# Designing a minibinder against a redoxin domain-containing protein from Comamonadaceae

Target sequence: MKRRPFLASLLLGASAWLWPSLALSTRLGQIVPPFTLNDSNGRPVSLSDFQGRIVVLEWINPTCPFVNKHYQGNVQAMQAEFIRRGVVWLSIYTMRDDHPHYHTPPQLGRWLAAQKARPTAALIDEYGQLARALGVRVAPSVYIIDTRGVLAYAGGIDNIASTRVSDIQYATNFVRQALGELLTGQAVSIPASQAYGCAIHFPPSSS

Starting binder: QEEEEEDDDFEFEFEFDDEDEEDVEELKEEAKELLKEYYKKQGYKGGRFQFYFPSRKDFEHFVKNNKQ

This is the structural model for those sequences.
């Protein structure tokens, strides 16, 4: 059984008393709570469907210049490589549906197809519940869940906060580094970074 | 009769993780013009957009490198 009960995550948090500002990574090093979201075709996808696999949660926003920078081949190359190596890649869309630039689920699917992107699935975070649960504030942001269900990386894609595609080749790609380390049984050497990009426009919570 | 430049329908906000002061206000205005041009070229007529950068230095690099 690769997934741990939520109580095990609380035990990990018990040792955080010595570093108040350093413990601000919301769930880093903890079991990611279960979720089920509909994909862009309206079909339910649960985190538990991928038990025992490395799972990438990638926040996307089709209108964001920083997201579009990485969709000039960078994300597509990572998806192709790491999905072939057994990684699950979930593109997550969190956007209030009254935003003038909102993409409906079919529009999101068409945008991904136009980018020639091939995630395992694209998921609609309809009420912002997943983004809120993980403390996601930015697209693009990446959250990597290891084979034990533990959040092993949280942050940006890379370390050059620009919109220029030519900068990608000179950047440290935190996602490639973390996935390479996890796939070879190593600890993630850079488990957190500060993301850059566009703010998440949260839908109202389903209260 | 086309004064047409009430394109101030755009609102851009910038957030940084490090604290900083007035030195960034001029850069914020430059960033707003860059981003306004980006969104107008994509067909947007306005909207509110907020952006996050790890530091003021990263934001400076964004503004300066995008002026080429």
């Amino acid at each position: 059984m690769k997934r741990r009960p939520f109580l095990a995550s609380l035990l990990l948090g018990a040792s955080a008393w010595l570093w108040p500002s350093l413990a601000l990574s919301t769930r880093l090093g903890q079991i990611v709570p279960p979720f089920t979201l509909n994909d862009s075709n309206g079909r339910p996808v649960s985190l538990s469907d991928f038990q025992g696999r490395i799972v990438v949660l990638e926040w996307i926003n089709p209108t964001c210049p920083f997201v579009n920078k990485h969709y000039q081949g960078n994300v597509q190359a990572m998806q192709a490589e790491f999905i072939r190596r057994g990684v699950v890649w979930l593109s997550i869309y969190t956007m209030r549906d009254d935003h003038p630039h909102y993409h409906t689920p079919p529009q999101l699917g068409r945008w991904l197809a136009a980018q020639k992107a091939r995630p395992t699935a694209a998921l609609i975070d309809e009420y912002g519940q997943l983004a809120r649960a993980l403390g996601v504030r930015v697209a693009p942001s990446v959250y990597i869940i290891d084979t034990r269900g533990v959040l092993a990386y949280a942050g940006g894609i890379d370390n050059i906060a620009s919109t220029r595609v030519s900068d990608i080749q000179y950047a440290t790609n935190f996602v490639r580094q973390a996935l390479g380390e996890l796939l070879t049984g190593q600890a993630v050497s850079i488990p957190a970074s500060q993301a850059y990009g566009c703010a998440i426009h949260f839908p109202p919570s389903s209260s | 009769q086309e004064e047409e430049e009430e394109d101030d329908d755009f609102e851009f906000e910038f957030e940084f993780d490090d604290e900083d002061e007035e030195d960034v206000e001029e850069l914020k205005e430059e960033a707003k013009e860059l981003l306004k041009e980006y969104y107008k070229k994509q067909g947007y007529k306005g909207g509110r957009f907020q952006f996050y950068f790890p530091s003021r230095k990263d934001f400076e690099h964004f503004v300066k490198n995008n002026k080429q």

All structures and effects on binding here are computed estimates, and none has been tested experimentally.

## 1. F62K

Per the model, F62K probably lowers affinity for the target sharply. In the starting design, our first baseline, F62 in the binder's second helix rests against target F66 and T163. With lysine, no reliable complex emerges, plausibly because a charged side chain suits this hydrophobic spot poorly. The baseline stays.

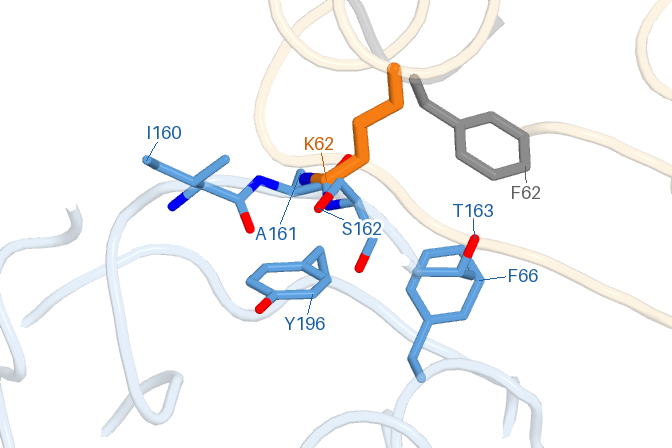
F62K overlaid on the baseline pose, with the old side chain gray, the new one orange, and target residues, including F66 and T163, blue. These views use one predicted model apiece and draw its polar contacts as dashes; the text follows the consensus of the predictions, so the two can differ.

## 2. Y38V + P54W

Introduced together, Y38V + P54W are a major predicted setback for binding. Y38, in the binder's first helix, touches target P65, while the loop residue P54 meets target Q194 and Y196. The candidate has no trustworthy pose and is dropped. One side chain shrinks and the other grows, and this pair alone cannot tell us which matters.

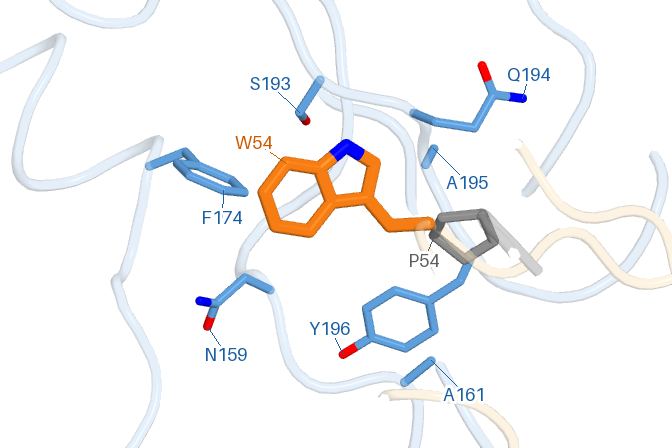
P54W beside target Q194, A195 and Y196.

## 3. Y44E

The modeled grip of the Y44E variant on the target tightens. The binder's loop tyrosine lies against target T63 and H101. Glutamate keeps only H101, while binder Y38 now reaches T63, so removing the ring may let the first helix settle closer. Y44E enters the baseline.

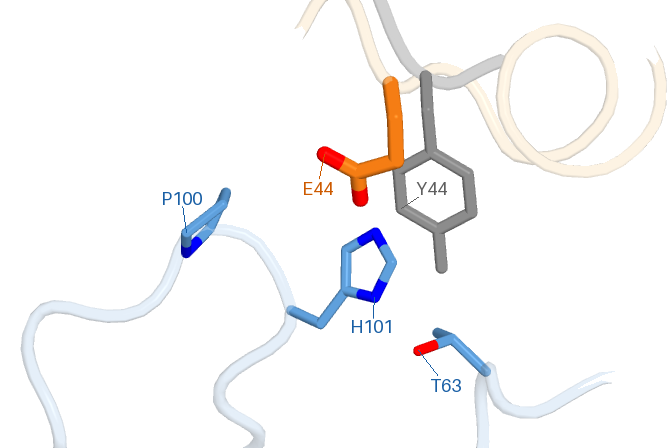
Y44E with target T63, P100 and H101.

## 4. H61Y

H61Y is expected to leave the binder holding the target more tightly. The histidine, in the second helix, has no consistent partner. Tyrosine reaches target I160, S162 and D167, hydrogen-bonding to the aspartate, and binder N65 gains a hydrogen bond to target R164. A longer aromatic with a hydroxyl tip seems well matched to this partly polar patch. H61Y is carried forward.

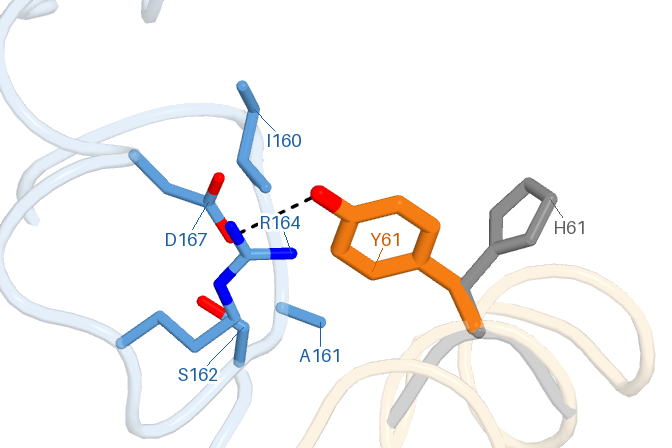
H61Y near target I160, S162 and D167.

## 5. Y38W

For variant Y38W, predicted affinity is similar to the baseline's. Besides touching target P65, Y38 hydrogen-bonds to target N68 and the T63 backbone. Tryptophan trades those bonds for broader contact across T63, C64, P65 and N68, and binder Y39 takes over the backbone bond.

Elsewhere, binder G46 gains a backbone bond to target H101, but binder D58 leaves target A161 and the N65 bond to target R164 disappears. Gains and losses apparently cancel, so Y38 stays.

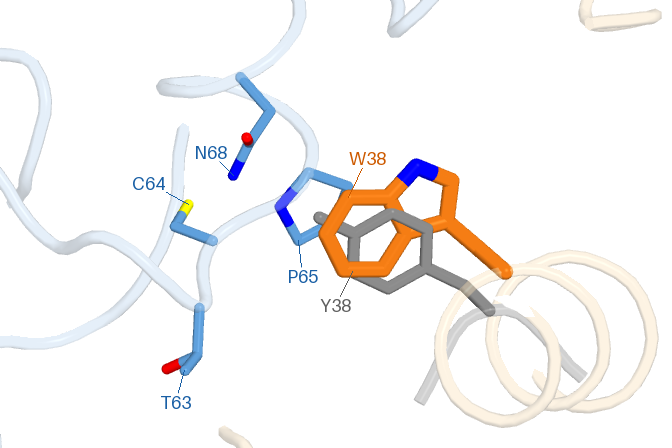
Y38W against target T63, C64, P65 and N68.

## 6. Y52F

Let's talk about Y52F. It makes little difference to predicted binding. This binder strand residue loses its hydrogen bond to target R137 but still contacts R137, V138 and A199 and pairs with the G197 backbone. The N65 bond to target R164 also goes. The hydroxyl looks dispensable, though the baseline keeps it.

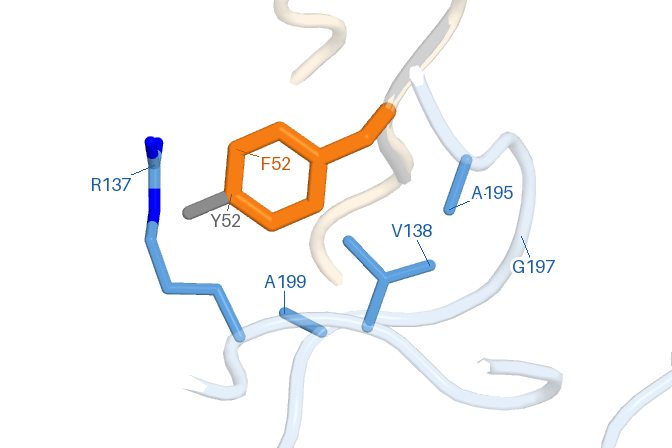
Y52F among target R137, V138, G197 and A199.

## 7. R48N

According to the model, R48N probably leaves affinity about where it is. On the same binder strand, both arginine and asparagine only graze target H99 and H201, so there is presumably little to lose. Again N65 gives up its bond to target R164 without evident cost. R48 is retained.

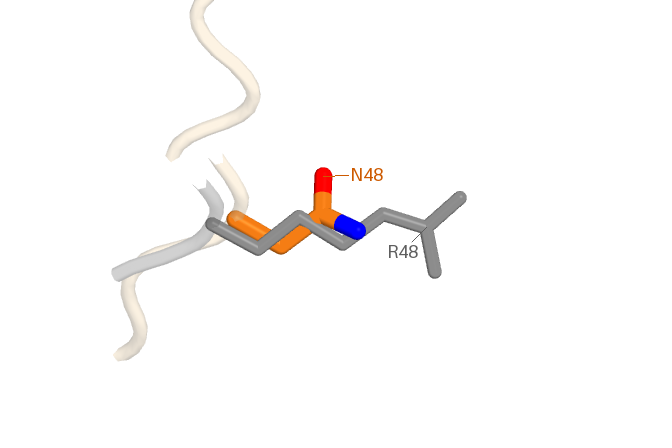
R48N, with no target residue near enough to be drawn.

## 8. E44V + Q50N

In this binder, E44V + Q50N is computed to be a neutral change. Valine still touches target H101 but cannot make the hydrogen bond that glutamate forms in the current baseline. Asparagine at strand position 50 keeps the backbone pairing with target A199 while losing the packing against it. Neither lost interaction looks essential, although the individual effects are unresolved. The pair is not adopted.

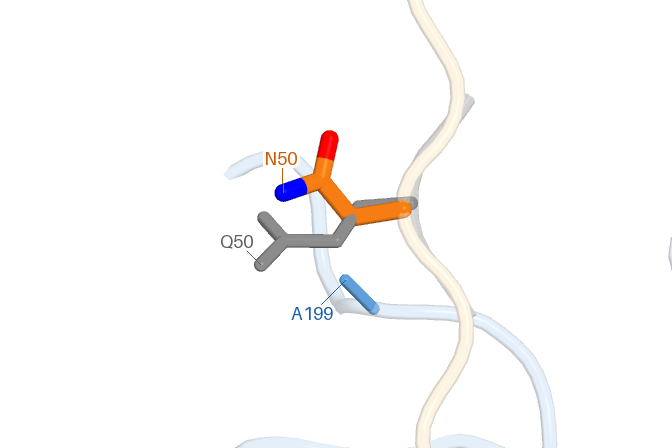
Q50N next to target A199.

## 9. P54W

The predicted hold of the P54W variant on the target loosens drastically. Proline sits against target Q194 in the baseline, and with tryptophan the model cannot settle on a binding mode. The large ring may not fit, or the loop may need proline's rigidity. P54 stays. This substitution could account for candidate 2 by itself, leaving the effect of Y38V unknown.

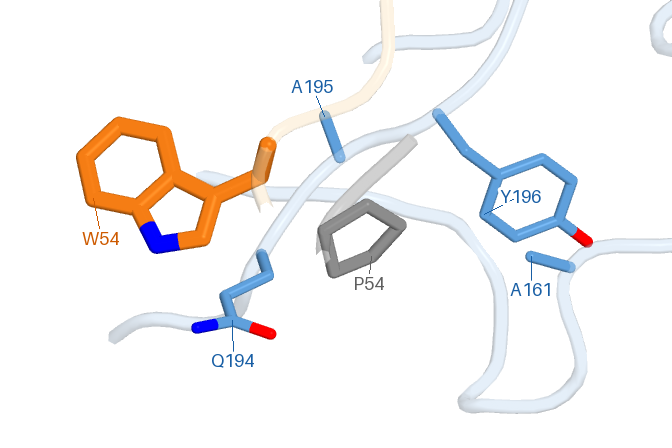
P54W with target A161, Q194, A195 and Y196.

## 10. Y38W + Y52F

Y38W + Y52F probably leaves the binder attached about as tightly as before, going by the prediction. As in the single variants, W38 spreads over target T63 through P65 and N68, and F52 keeps its packing without the bond to target R137. Binder F51 and N66 pick up target P65 and R164 respectively, while binder D58 and N65 lose their interactions with A161 and R164. Combining these neutral substitutions reveals no hidden benefit, and the baseline stands.

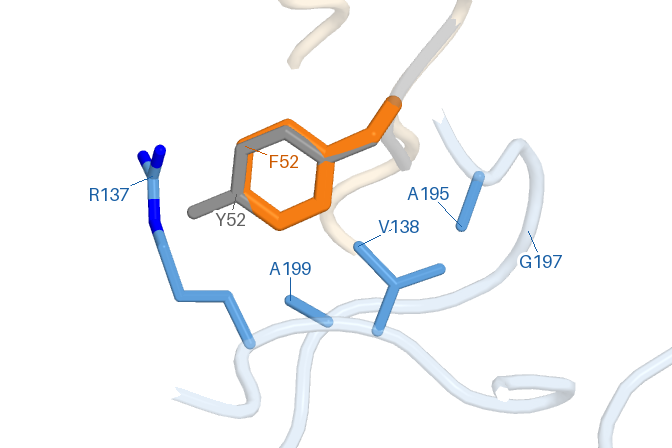
Y52F in the double variant, near target R137, V138 and A199.

## 11. F51T

Variant F51T has lower predicted affinity than the baseline. From the binder's strand, phenylalanine spans target F66 and C198, whereas threonine reaches only F66. Binder Y39 gains contact with target P65, but that apparently cannot make up for the missing hydrophobic bulk. F51 is kept.

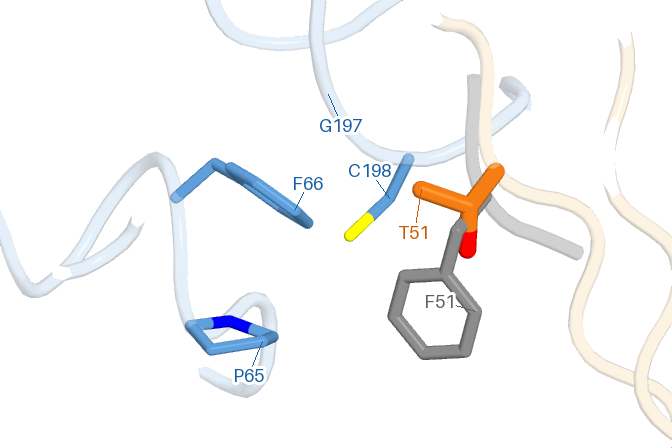
F51T facing target P65, F66 and C198.

## 12. F49I + Q50I

Consider F49I + Q50I. It helps binding in the model. Binder position 49 shifts from target H99 and H101 to H101 and C198, while I50 preserves both the backbone pairing and the packing with target A199. Binder D17, Y39 and G46 gain interactions with target Q194, P65 and H101 respectively, and E44 loses its hydrogen bond to H101.

Isoleucine is β-branched and favors strand geometry, so it may steady the segment that pairs with the target. Neither substitution can take the credit alone, and both join the baseline.

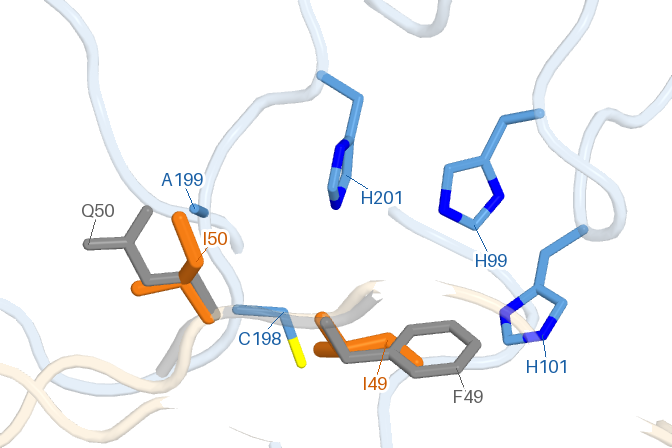
F49I + Q50I alongside target H101, C198 and A199.

## 13. E44D + F62D

The model suggests that E44D + F62D greatly lowers affinity. In the baseline, E44 touches target H101 and F62 meets target F66 and T163, but this candidate has no dependable docked structure. Given candidate 1, a charge at position 62 is the likelier cause, though E44D is not tested separately. Both are discarded.

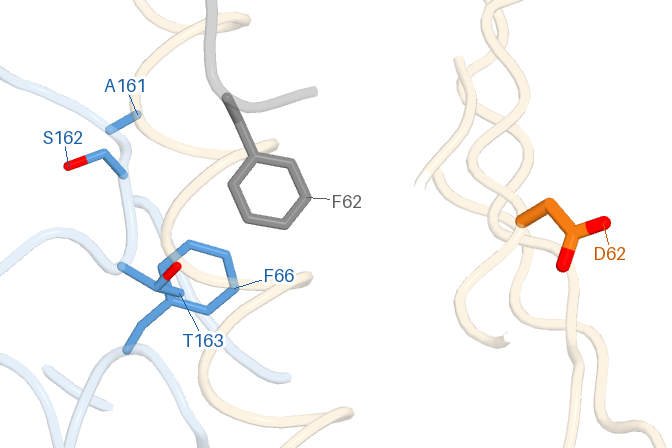
F62D overlaid on the baseline pose, near target F66 and T163.

## 14. F53D

Placed in this binder, F53D is a severe setback for predicted binding. The strand's F53 nestles against target F66 and A161, and aspartate leaves the complex poorly defined. Burying a carboxylate against nonpolar side chains is costly, which could explain the result. F53 remains.

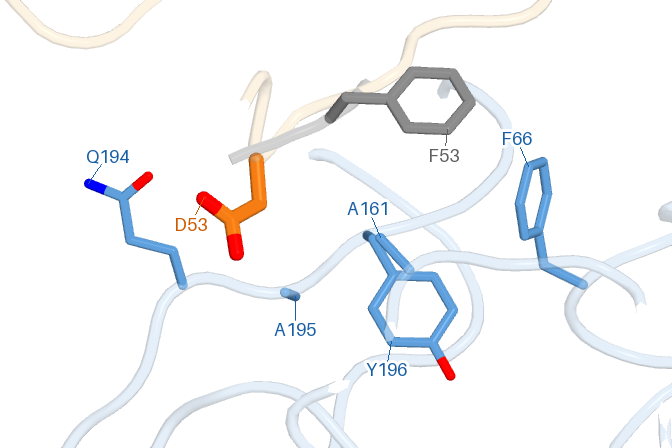
F53D by target F66, A161 and Y196.

## 15. L35Y + F53Q

The computed grip of the L35Y + F53Q variant weakens greatly. L35, in the binder's first helix, only brushes target P65, while F53 engages target F66 and A161. No convincing pose is found, and the baseline is unchanged. Glutamine is uncharged, so the result hints that position 53 needs hydrophobic bulk, but crowding by Y35 could also contribute.

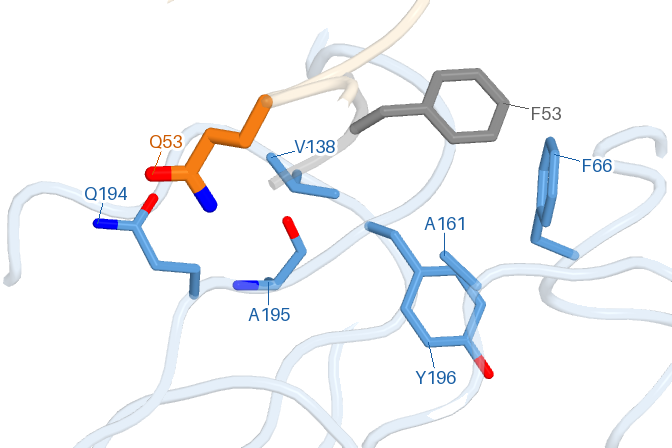
F53Q overlaid on the baseline pose, near target F66 and A161.

## 16. F62I

F62I is predicted to leave the binder holding on less tightly. Isoleucine keeps target F66 but exchanges T163 for A161 and S162. Binder Q42 gains target T63, while binder Y39, I49 and F53 lose target P65, C198 and A161 respectively. Unlike the charged variants, this one still docks, suggesting that hydrophobicity helps and the ring's shape fits better still. F62 stays.

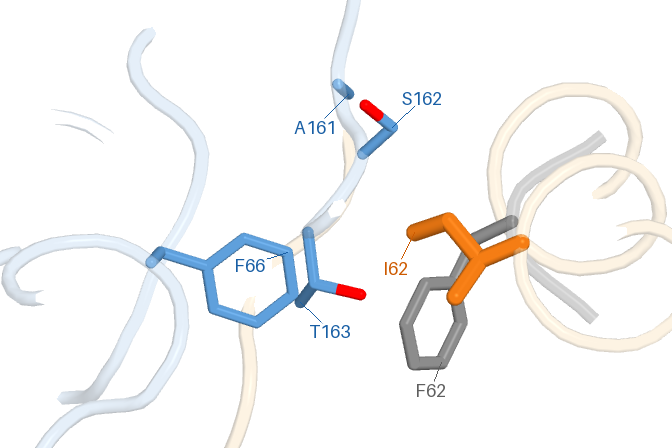
F62I with target F66, A161, S162 and T163.

## 17. N65D

For variant N65D, expected affinity is comparable to the baseline's. In the binder's second helix, the hydrogen bond to target R164 becomes a salt bridge, but the new negative charge also lies close to target D167. Attraction and repulsion may offset each other, and N65 is kept.

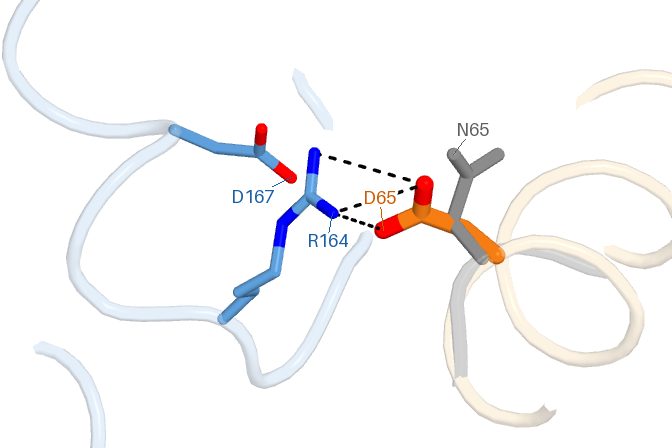
N65D near target R164 and D167.

## What this target wants

The best design carries Y44E + H61Y + F49I + Q50I and is predicted to bind far better than the starting binder, with a confidently modeled interface.

Final sequence: QEEEEEDDDFEFEFEFDDEDEEDVEELKEEAKELLKEYYKKQGEKGGRIIFYFPSRKDFEYFVKNNKQ

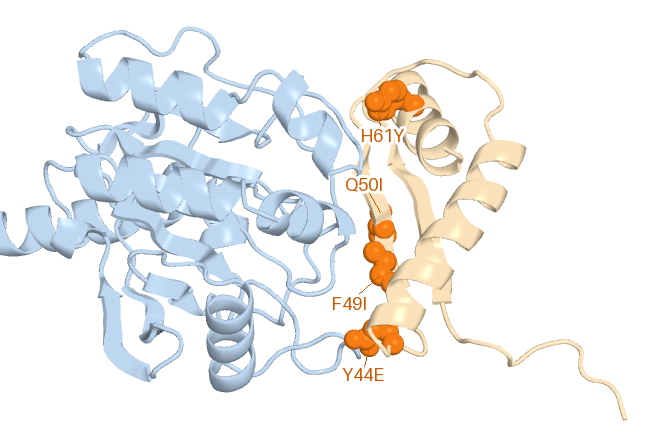
The final complex, with the target pale blue, the binder pale orange and the substituted side chains as orange spheres.

The predictions favor an aromatic cluster of binder F51, F53 and F62 around target F66. Beside it, binder positions 50 and 52 pair with the backbone of target A199 and G197. Isoleucines at binder 49 and 50 do well together, and either tyrosine or phenylalanine serves at 52.

Around that core, the model prefers tyrosine at binder 61, reaching target I160 and D167, and glutamate over tyrosine at 44, next to target H101. Position 38 accepts tyrosine or tryptophan against target P65.

The predictions argue against charge at binder 53 or 62, smaller side chains at 51 or 62, and tryptophan in place of P54. The polar swaps tried at 48 and 65 bring no predicted gain, even with a new salt bridge.